# Antibody Fv variants against a bacterial nucleotidyl transferase domain protein

The target was a bacterial polymerase nucleotidyl transferase domain-containing protein.

Target sequence: MPDILTIKNIVEPIARLYGVKRLYLFGSYAKGTADEKSDIDLLVEKGKPMSLLKLSGMRQMVEEALNISVDLVTTTGIEEEFQREIEGTEILLYEE

Starting Fv, numbered sequentially along each chain: VH: QVQLQESGPGLVKPSQTLSLTCSFSGFLKNPFAYHIGWIRQPSGKGLEWLAYIDFDDDKAYNPSLKSRLTISKDTSKNQVSLKITSVTAADTAVYFCARMIVGFFPYWGQGTLVTVSS VL: DIQMTQSTSSLSASVGDRVTITCRASQRIDKALAWYQQKPGKAVKLLIYYTSILQSGVPSRFSGSGSGTDYTLTISSLQQEDFATYFCQQGMEYPLTFGQGTKLEIK

Backbone model:
């Protein structure tokens, strides 16, 4: 399992390539509870409008680079309960 | 599965333009996953990176050949093309196209030999 | 430009041996290093990227390590199919550059 610094270093150039505003790690990897079956959970803050097709391309590239399944969620698409779950545990990986 | 295949002329005369095509699959679902590089290898020698192109039409060229290189894409055909102008015997090599991810190449074509000879 | 140097051009070994191949960058590359395997008439294969991450489908006998300017590829127990040429490559800045290769031959 990669550590957070490794995840950051691999994901940062991809986030820059796809033009996101901010990218956060959340979930088990951010909390330090991940196991070998855990997905990497990423929260995207879009600066410019970004199509679902482009987001899917970004997820594909991150999955290929990390060789781990990735769940990619946008800040505008998250539910209130989910926001409370991640509040204060998210880790900033990239900011433009 | 990502598959890449180079296509080229085999033999080119000095001073002519070398044209290469990379055809690939596994990106058909998502054009925003296009990121392709070209690398060459002269016989019995090392690998030399030539150029890349991404889905946003951003490009880079090896500065040692920059004035002679042109890379382009046709997303409707899942193809990337590389042109090298004014070729000499020094351009004789096996030419590879490869999928590029964060500066590394996880998938390569088989290569196509191009010989520059009179 | 960052030059990549593989000081050993050729290395002889036997099946079962532990083999180490080294690569040096002319400046710090912050672990942005990959290793490739090439056999005659075959496509180039990525083994390891970002110093130590195994590409999918690569056997666990391959490992990578290093930092700063000095990097290594290790094969813990050499197999018949591992006789090939190995290249390192830096991915930190353009132009992307490769080492000249280390050919691993049967002793």
């Amino acid at each position: 399992m990669p550590d957070i610094l490794t995840i950051k270093n691999i994901v940062e150039p991809i986030a820059r390539l796809y033009g996101v505003k901010r990218l956060y790690l959340f979930g088990s990897y951010a909390k330090g509870t991940a196991d070998e079956k855990s997905d990497i959970d990423l929260l995207v803050e879009k600066g410019k409008p970004m199509s679902l097709l482009k987001l899917s391309g970004m997820r594909q590239m991150v999955e290929e680079a990390l060789n781990i399944s990735v769940d990619l969620v946008t800040t505008t698409g998250i539910e209130e309960e989910f926001q409370r779950e991640i509040e204060g545990t998210e880790i900033l990986l990239y900011e433009e | 599965q990502v598959q890449l295949q180079e296509s080229g002329p085999g033999l080119v005369k000095p001073s002519q333009t070398l044209s290469l095509t990379c055809s690939f699959s596994g990106f058909l679902k998502n054009p925003f996953a296009y990121h392709i590089g070209w690398i060459r290898q002269p016989s019995g020698k090392g690998l030399e990176w030539l150029a890349y192109i991404d889905f946003d039409d951003d490009k880079a060229y090896n500065p040692s050949l920059k004035s002679r290189l042109t890379i382009s894409k046709d997303t409707s055909k899942n193809q990337v093309s590389l042109k090298i102008t004014s070729v000499t015997a020094a351009d004789t090599a096996v030419y590879f196209c490869a999928r590029m991810i964060v500066g590394f190449f996880p998938y390569w074509g088989q290569g196509t030999l191009v010989t520059v000879s009179s | 430009d960052i030059q990549m140097t593989q000081s050993t051009s050729s290395l002889s070994a036997s099946v079962g041996d532990r083999v180490t191949i080294t690569c040096r960058a002319s400046q710090r590359i912050d672990k942005a290093l990959a290793w490739y395997q090439q056999k005659p008439g075959k496509a180039v294969k990525l083994l390891i990227y970002y110093t130590s991450i195994l590409q999918s489908g690569v056997p666990s006998r391959f490992s990578g390590s290093g930092s700063g300017t000095d990097y290594t590829l290790t094969i813990s127990s050499l197999q018949q199919e591992d006789f090939a040429t190995y290249f390192c490559q830096q991915g930190m800045e353009y132009p992307l550059t490769f080492g000249q290769g280390t050919k691993l031959e049967i002793k």

Structures and the effects of each substitution were inferred by computational prediction, not measured.

## The heavy-chain loops

Design 1. With heavy V102M applied, predicted binding fell sharply relative to the starting Fv, the initial reference. Val102 in CDR-H3 had rested against target Pro13 and Ile14, whereas the variant could not be placed reliably. This helical surface may suit a compact side chain better than long, flexible methionine.

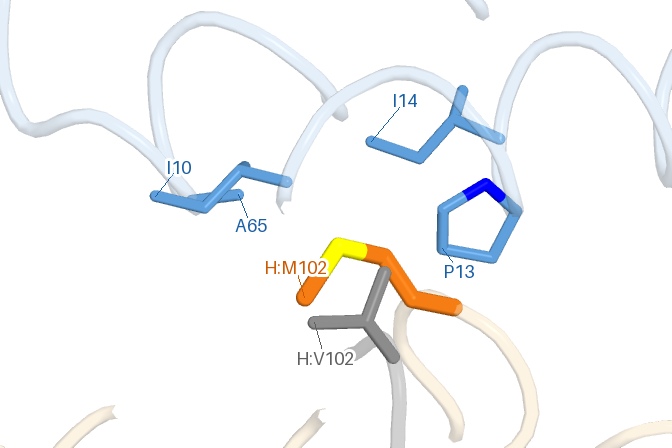
Heavy V102M, with the old side chain gray, the new one orange, and target Ile10, Pro13, Ile14 and Ala65 blue. Only one of the repeated predictions is pictured each time, with dashes for its possible hydrogen bonds; a bond that most other predictions lack is treated as absent in the text.

Design 2. The heavy F32N variant was predicted to bind far less avidly than the reference. Phe32 in CDR-H1 had lain against target Leu53 and Lys54, its backbone hydrogen-bonded to target Tyr18. No dependable complex emerged. Asparagine could offer the same backbone bond, so the missing ring was the likelier cause.

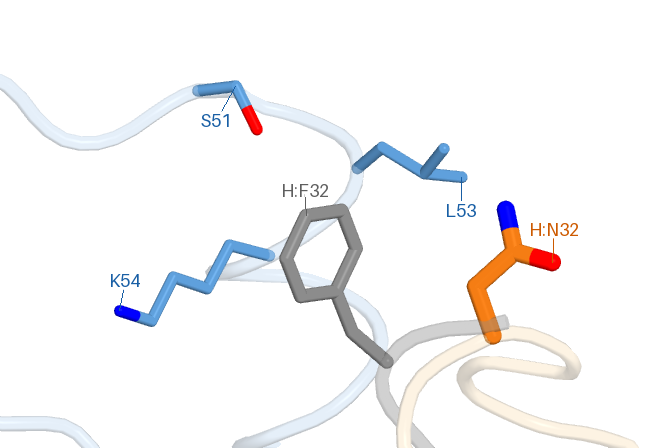
Heavy F32N overlaid on the reference pose, with target Ser51, Leu53 and Lys54.

Design 3. For heavy G26A, modelled binding suffered. Gly26 in CDR-H1 had made no lasting contact and the variant's placement was uncertain, so contacts did not explain the loss. The loop may need glycine's backbone freedom.

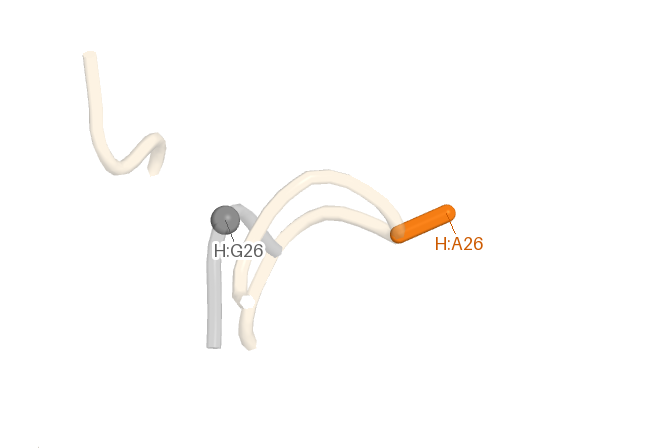
Heavy G26A on the reference pose, with no target residue near enough to draw.

Design 4. Heavy D54N on the target: a large predicted impairment. Asp54 in CDR-H2 had only grazed target Leu17, too little to explain why the variant lacked a credible pose. Asparagine is similar in size but neutral, so the carboxylate perhaps helped organize the loop.

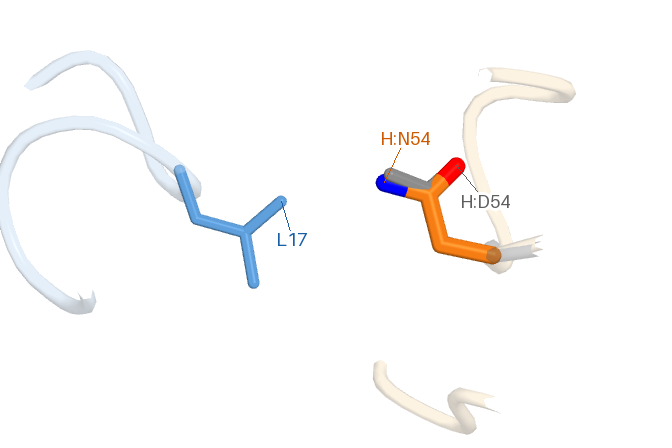
Heavy D54N on the reference pose, beside target Leu17.

Design 5. In the presence of heavy A33L, computed binding appeared greatly diminished. Ala33 in CDR-H1 had brushed target Tyr18 and Gln60. Leucine left the binding mode unresolved, possibly because its branched side chain needed more room.

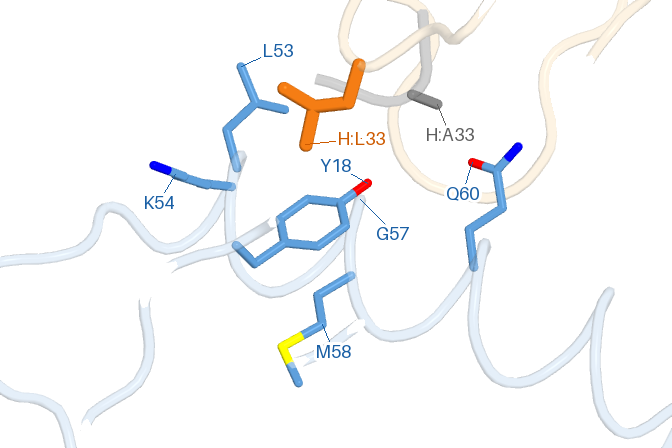
Heavy A33L on the reference pose, with target Tyr18, Leu53, Lys54, Gly57, Met58 and Gln60.

Design 6. With heavy N30I applied, binding was predicted to be much reduced. Asn30 in CDR-H1 had leaned on target Leu53 and hydrogen-bonded to its backbone. Isoleucine's side chain cannot make that bond, which may explain why no convincing arrangement formed. The starting Fv remained the reference.

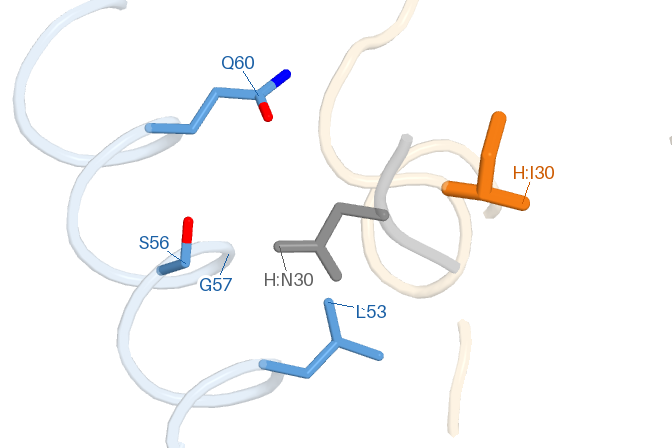
Heavy N30I on the reference pose, with target Leu53, Ser56, Gly57 and Gln60.

## CDR-L1 and CDR-H2 along the target's N-terminal helix

Design 7. The light A32W variant was predicted to bind far more avidly than the reference, and replaced it. Ala32 in CDR-L1 had no persistent partner, while tryptophan reached target Asn9. Packing of heavy Val102 against target Pro13, and of light Tyr50 against target Asn9, disappeared. The broad indole presumably more than compensated by covering surface beyond alanine's reach.

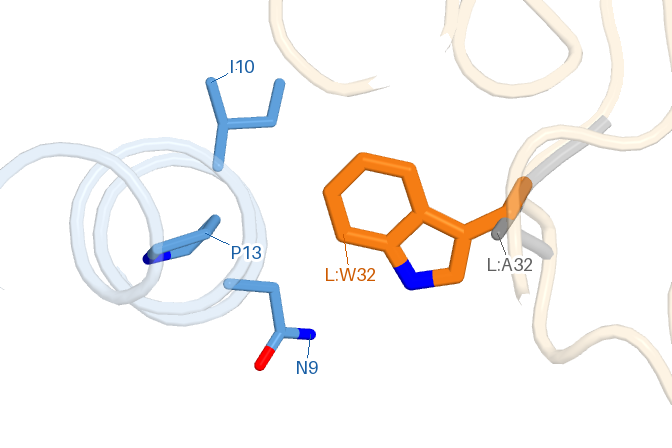
Light A32W with target Asn9, Ile10 and Pro13.

Design 8. For heavy F55L, predicted binding suffered badly. Phe55 in CDR-H2 had covered target Leu17, Tyr18 and Lys54, but leucine gave no trustworthy pose. Hydrophobicity alone seemed insufficient without the ring's size and flat face.

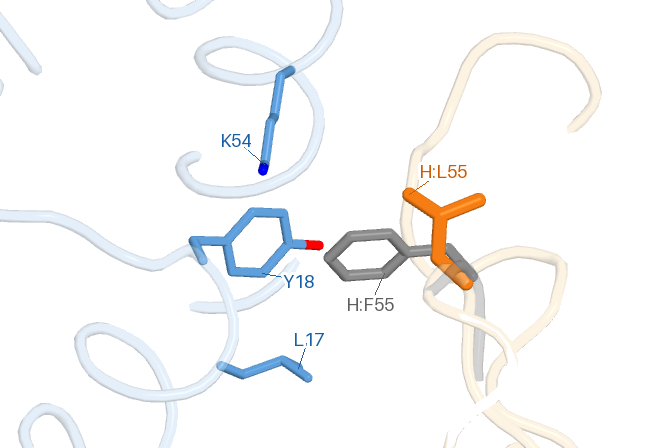
Heavy F55L on the reference pose, with target Leu17, Tyr18 and Lys54.

## The end of CDR-H3, and CDR-L1

Design 9. Heavy P106F on the target: a predicted improvement, carried forward as the reference. Pro106 in CDR-H3 had not consistently engaged the target, whereas phenylalanine settled against target Ala65. Alanine's small side chain plausibly let the ring approach the helix closely.

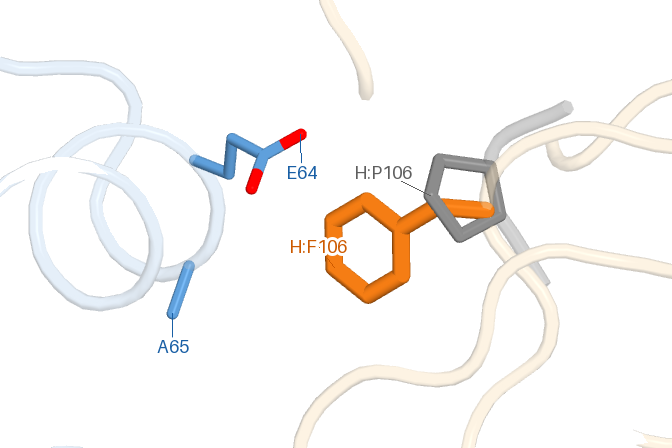
Heavy P106F with target Glu64 and Ala65.

Design 10. In the presence of heavy F106Q, modelled binding appeared diminished. Glutamine gave up the contact with target Ala65 and merely skimmed neighbouring Glu64, suggesting that a flexible polar chain covered this patch less well. Heavy Phe106 stayed.

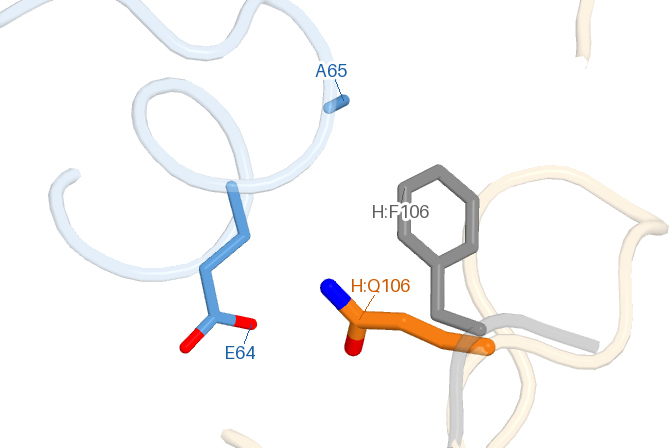
Heavy F106Q with target Glu64 and Ala65.

Design 11. With light W32A applied, expected binding was greatly reduced. Trp32 had contacted target Asn9 and Ile10 in this reference, and alanine held neither. Light Tyr50 traded packing on target Thr6 for Asn9, while light Ile53 picked up target Thr6 and Ile10. These adjustments apparently could not replace the indole, which was retained.

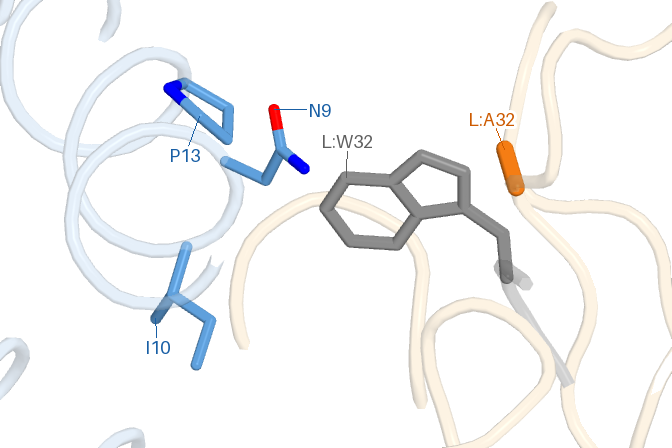
Light W32A with target Asn9, Ile10 and Pro13.

Design 12. The heavy Y107V variant was predicted to bind about as well as the reference, which stood. Tyr107 in CDR-H3 had only a glancing contact with target Glu64, and valine had no stable one. This ring seemed to contribute little.

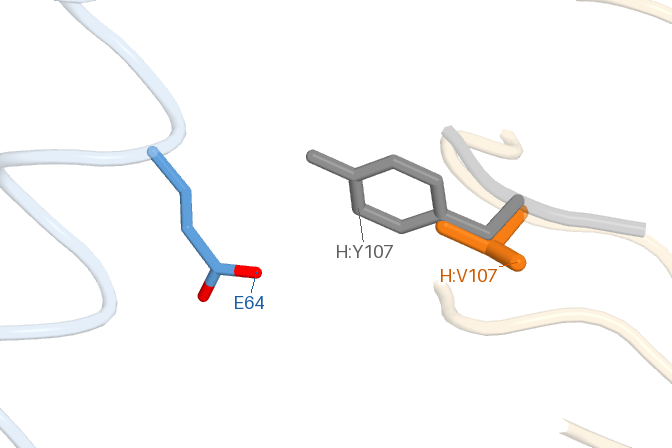
Heavy Y107V with target Glu64.

## CDR-H1 and the CDR-L2 region

Design 13. For heavy N30T/light Y49L, computed binding suffered, and neither substitution was kept. Heavy Thr30 preserved the hydrogen bond to the target's Leu53 backbone but packed against Ser56 instead of Leu53. In the light framework, Leu49 still met target Ala65 but, lacking tyrosine's hydroxyl, lost the bond to its backbone.

Elsewhere, heavy Lys29 gained packing and a backbone hydrogen bond with target Gln60, and heavy Phe106 reached target Glu64. Heavy Pro31 and Ile101 lost their respective contacts with target Leu53 and Ala65. The missing tyrosine bond was a plausible cost, but neither substitution was tested alone.

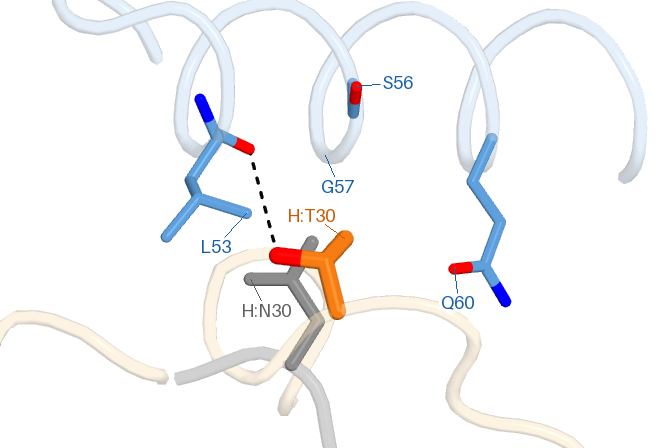
Heavy N30T with target Leu53, Ser56, Gly57 and Gln60.

Design 14. Heavy F27N/light Y50Q on the target: a severe predicted impairment. Heavy Phe27 in CDR-H1 had lain across target Gln60 and Glu64. Light Tyr50 in CDR-L2 had contacted target Thr6 and Ile10 and hydrogen-bonded to Asn9. With smaller amides replacing both rings, no reliable complex was obtained. Either loss could have been responsible.

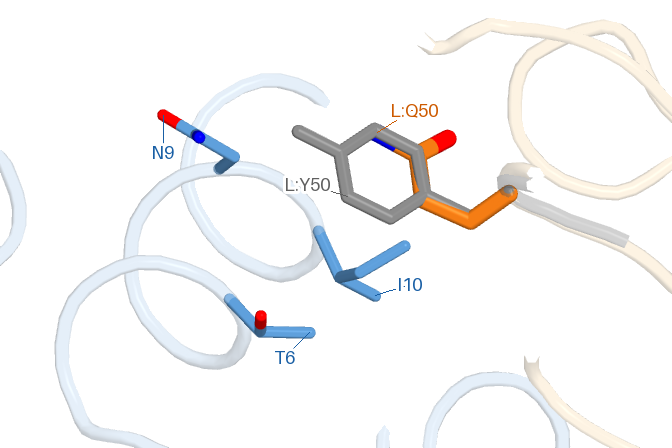
Light Y50Q on the reference pose, with target Thr6, Asn9 and Ile10.

## The target helix from Met61 to Ala65

Design 15. In the presence of heavy H35L/I101V, predicted binding appeared enhanced, and this became the reference. His35 in CDR-H1 had only brushed target Leu17 and Met61, while leucine nestled against Met61. In CDR-H3, Val101 kept isoleucine's contacts with target Glu64 and Ala65. Heavy Phe55 lost its packing against target Lys54. A nonpolar partner may have suited the methionine, or the smaller valine may have eased the fit; their contributions were not separated.

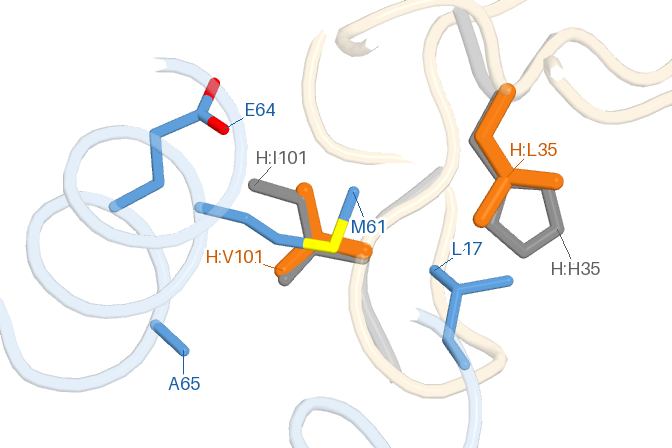
Heavy H35L/I101V with target Leu17, Met61, Glu64 and Ala65.

Design 16. With heavy F106D applied, binding was predicted to drop steeply, and the reference stood. Phe106 had covered target Glu64 and Ala65, whereas the variant's position was poorly defined. Aspartate removed the ring and probably brought a negative charge near target Glu64, which could explain a larger penalty than neutral glutamine had incurred.

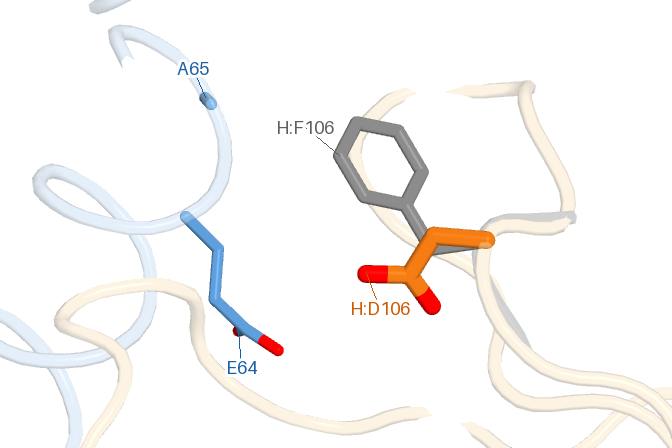
Heavy F106D on the reference pose, with target Glu64 and Ala65.

## The whole interface

Design 15 ranked best, with predicted binding far better than that of the starting Fv and a confidently modelled interface. It carried light A32W and heavy H35L/I101V/P106F.

Final sequence: VH: QVQLQESGPGLVKPSQTLSLTCSFSGFLKNPFAYLIGWIRQPSGKGLEWLAYIDFDDDKAYNPSLKSRLTISKDTSKNQVSLKITSVTAADTAVYFCARMVVGFFFYWGQGTLVTVSS VL: DIQMTQSTSSLSASVGDRVTITCRASQRIDKWLAWYQQKPGKAVKLLIYYTSILQSGVPSRFSGSGSGTDYTLTISSLQQEDFATYFCQQGMEYPLTFGQGTKLEIK

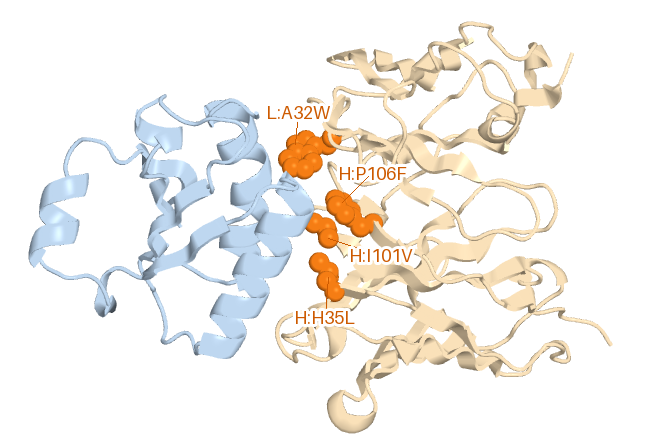
The final complex, with the target pale blue, the binder pale orange and side chains that differ from the start as orange spheres.

The predictions favored aromatic side chains laid along the target's helices: light Trp32 at target Asn9, heavy Phe55 at target Leu17 and Tyr18, heavy Phe32 at target Leu53 and Lys54, and heavy Phe106 at target Glu64 and Ala65. They also favored compact heavy Ala33 and Val102, a hydrogen-bonding side chain at heavy position 30, and the nonpolar heavy Leu35 and Val101 as a pair.

Support for heavy Phe27 and light Tyr49 and Tyr50 came only from their contacts and from paired substitutions. Heavy Arg99 formed a salt bridge with target Glu64 and heavy Pro31 rested on target Leu53, but neither was varied.

The predictions disfavored shrinking the contacting rings, adding bulk at heavy positions 33 or 102, and placing an acid at heavy position 106. They also disfavored the changes tried at heavy Gly26 and Asp54, so sparse contact did not by itself make a position safe to change.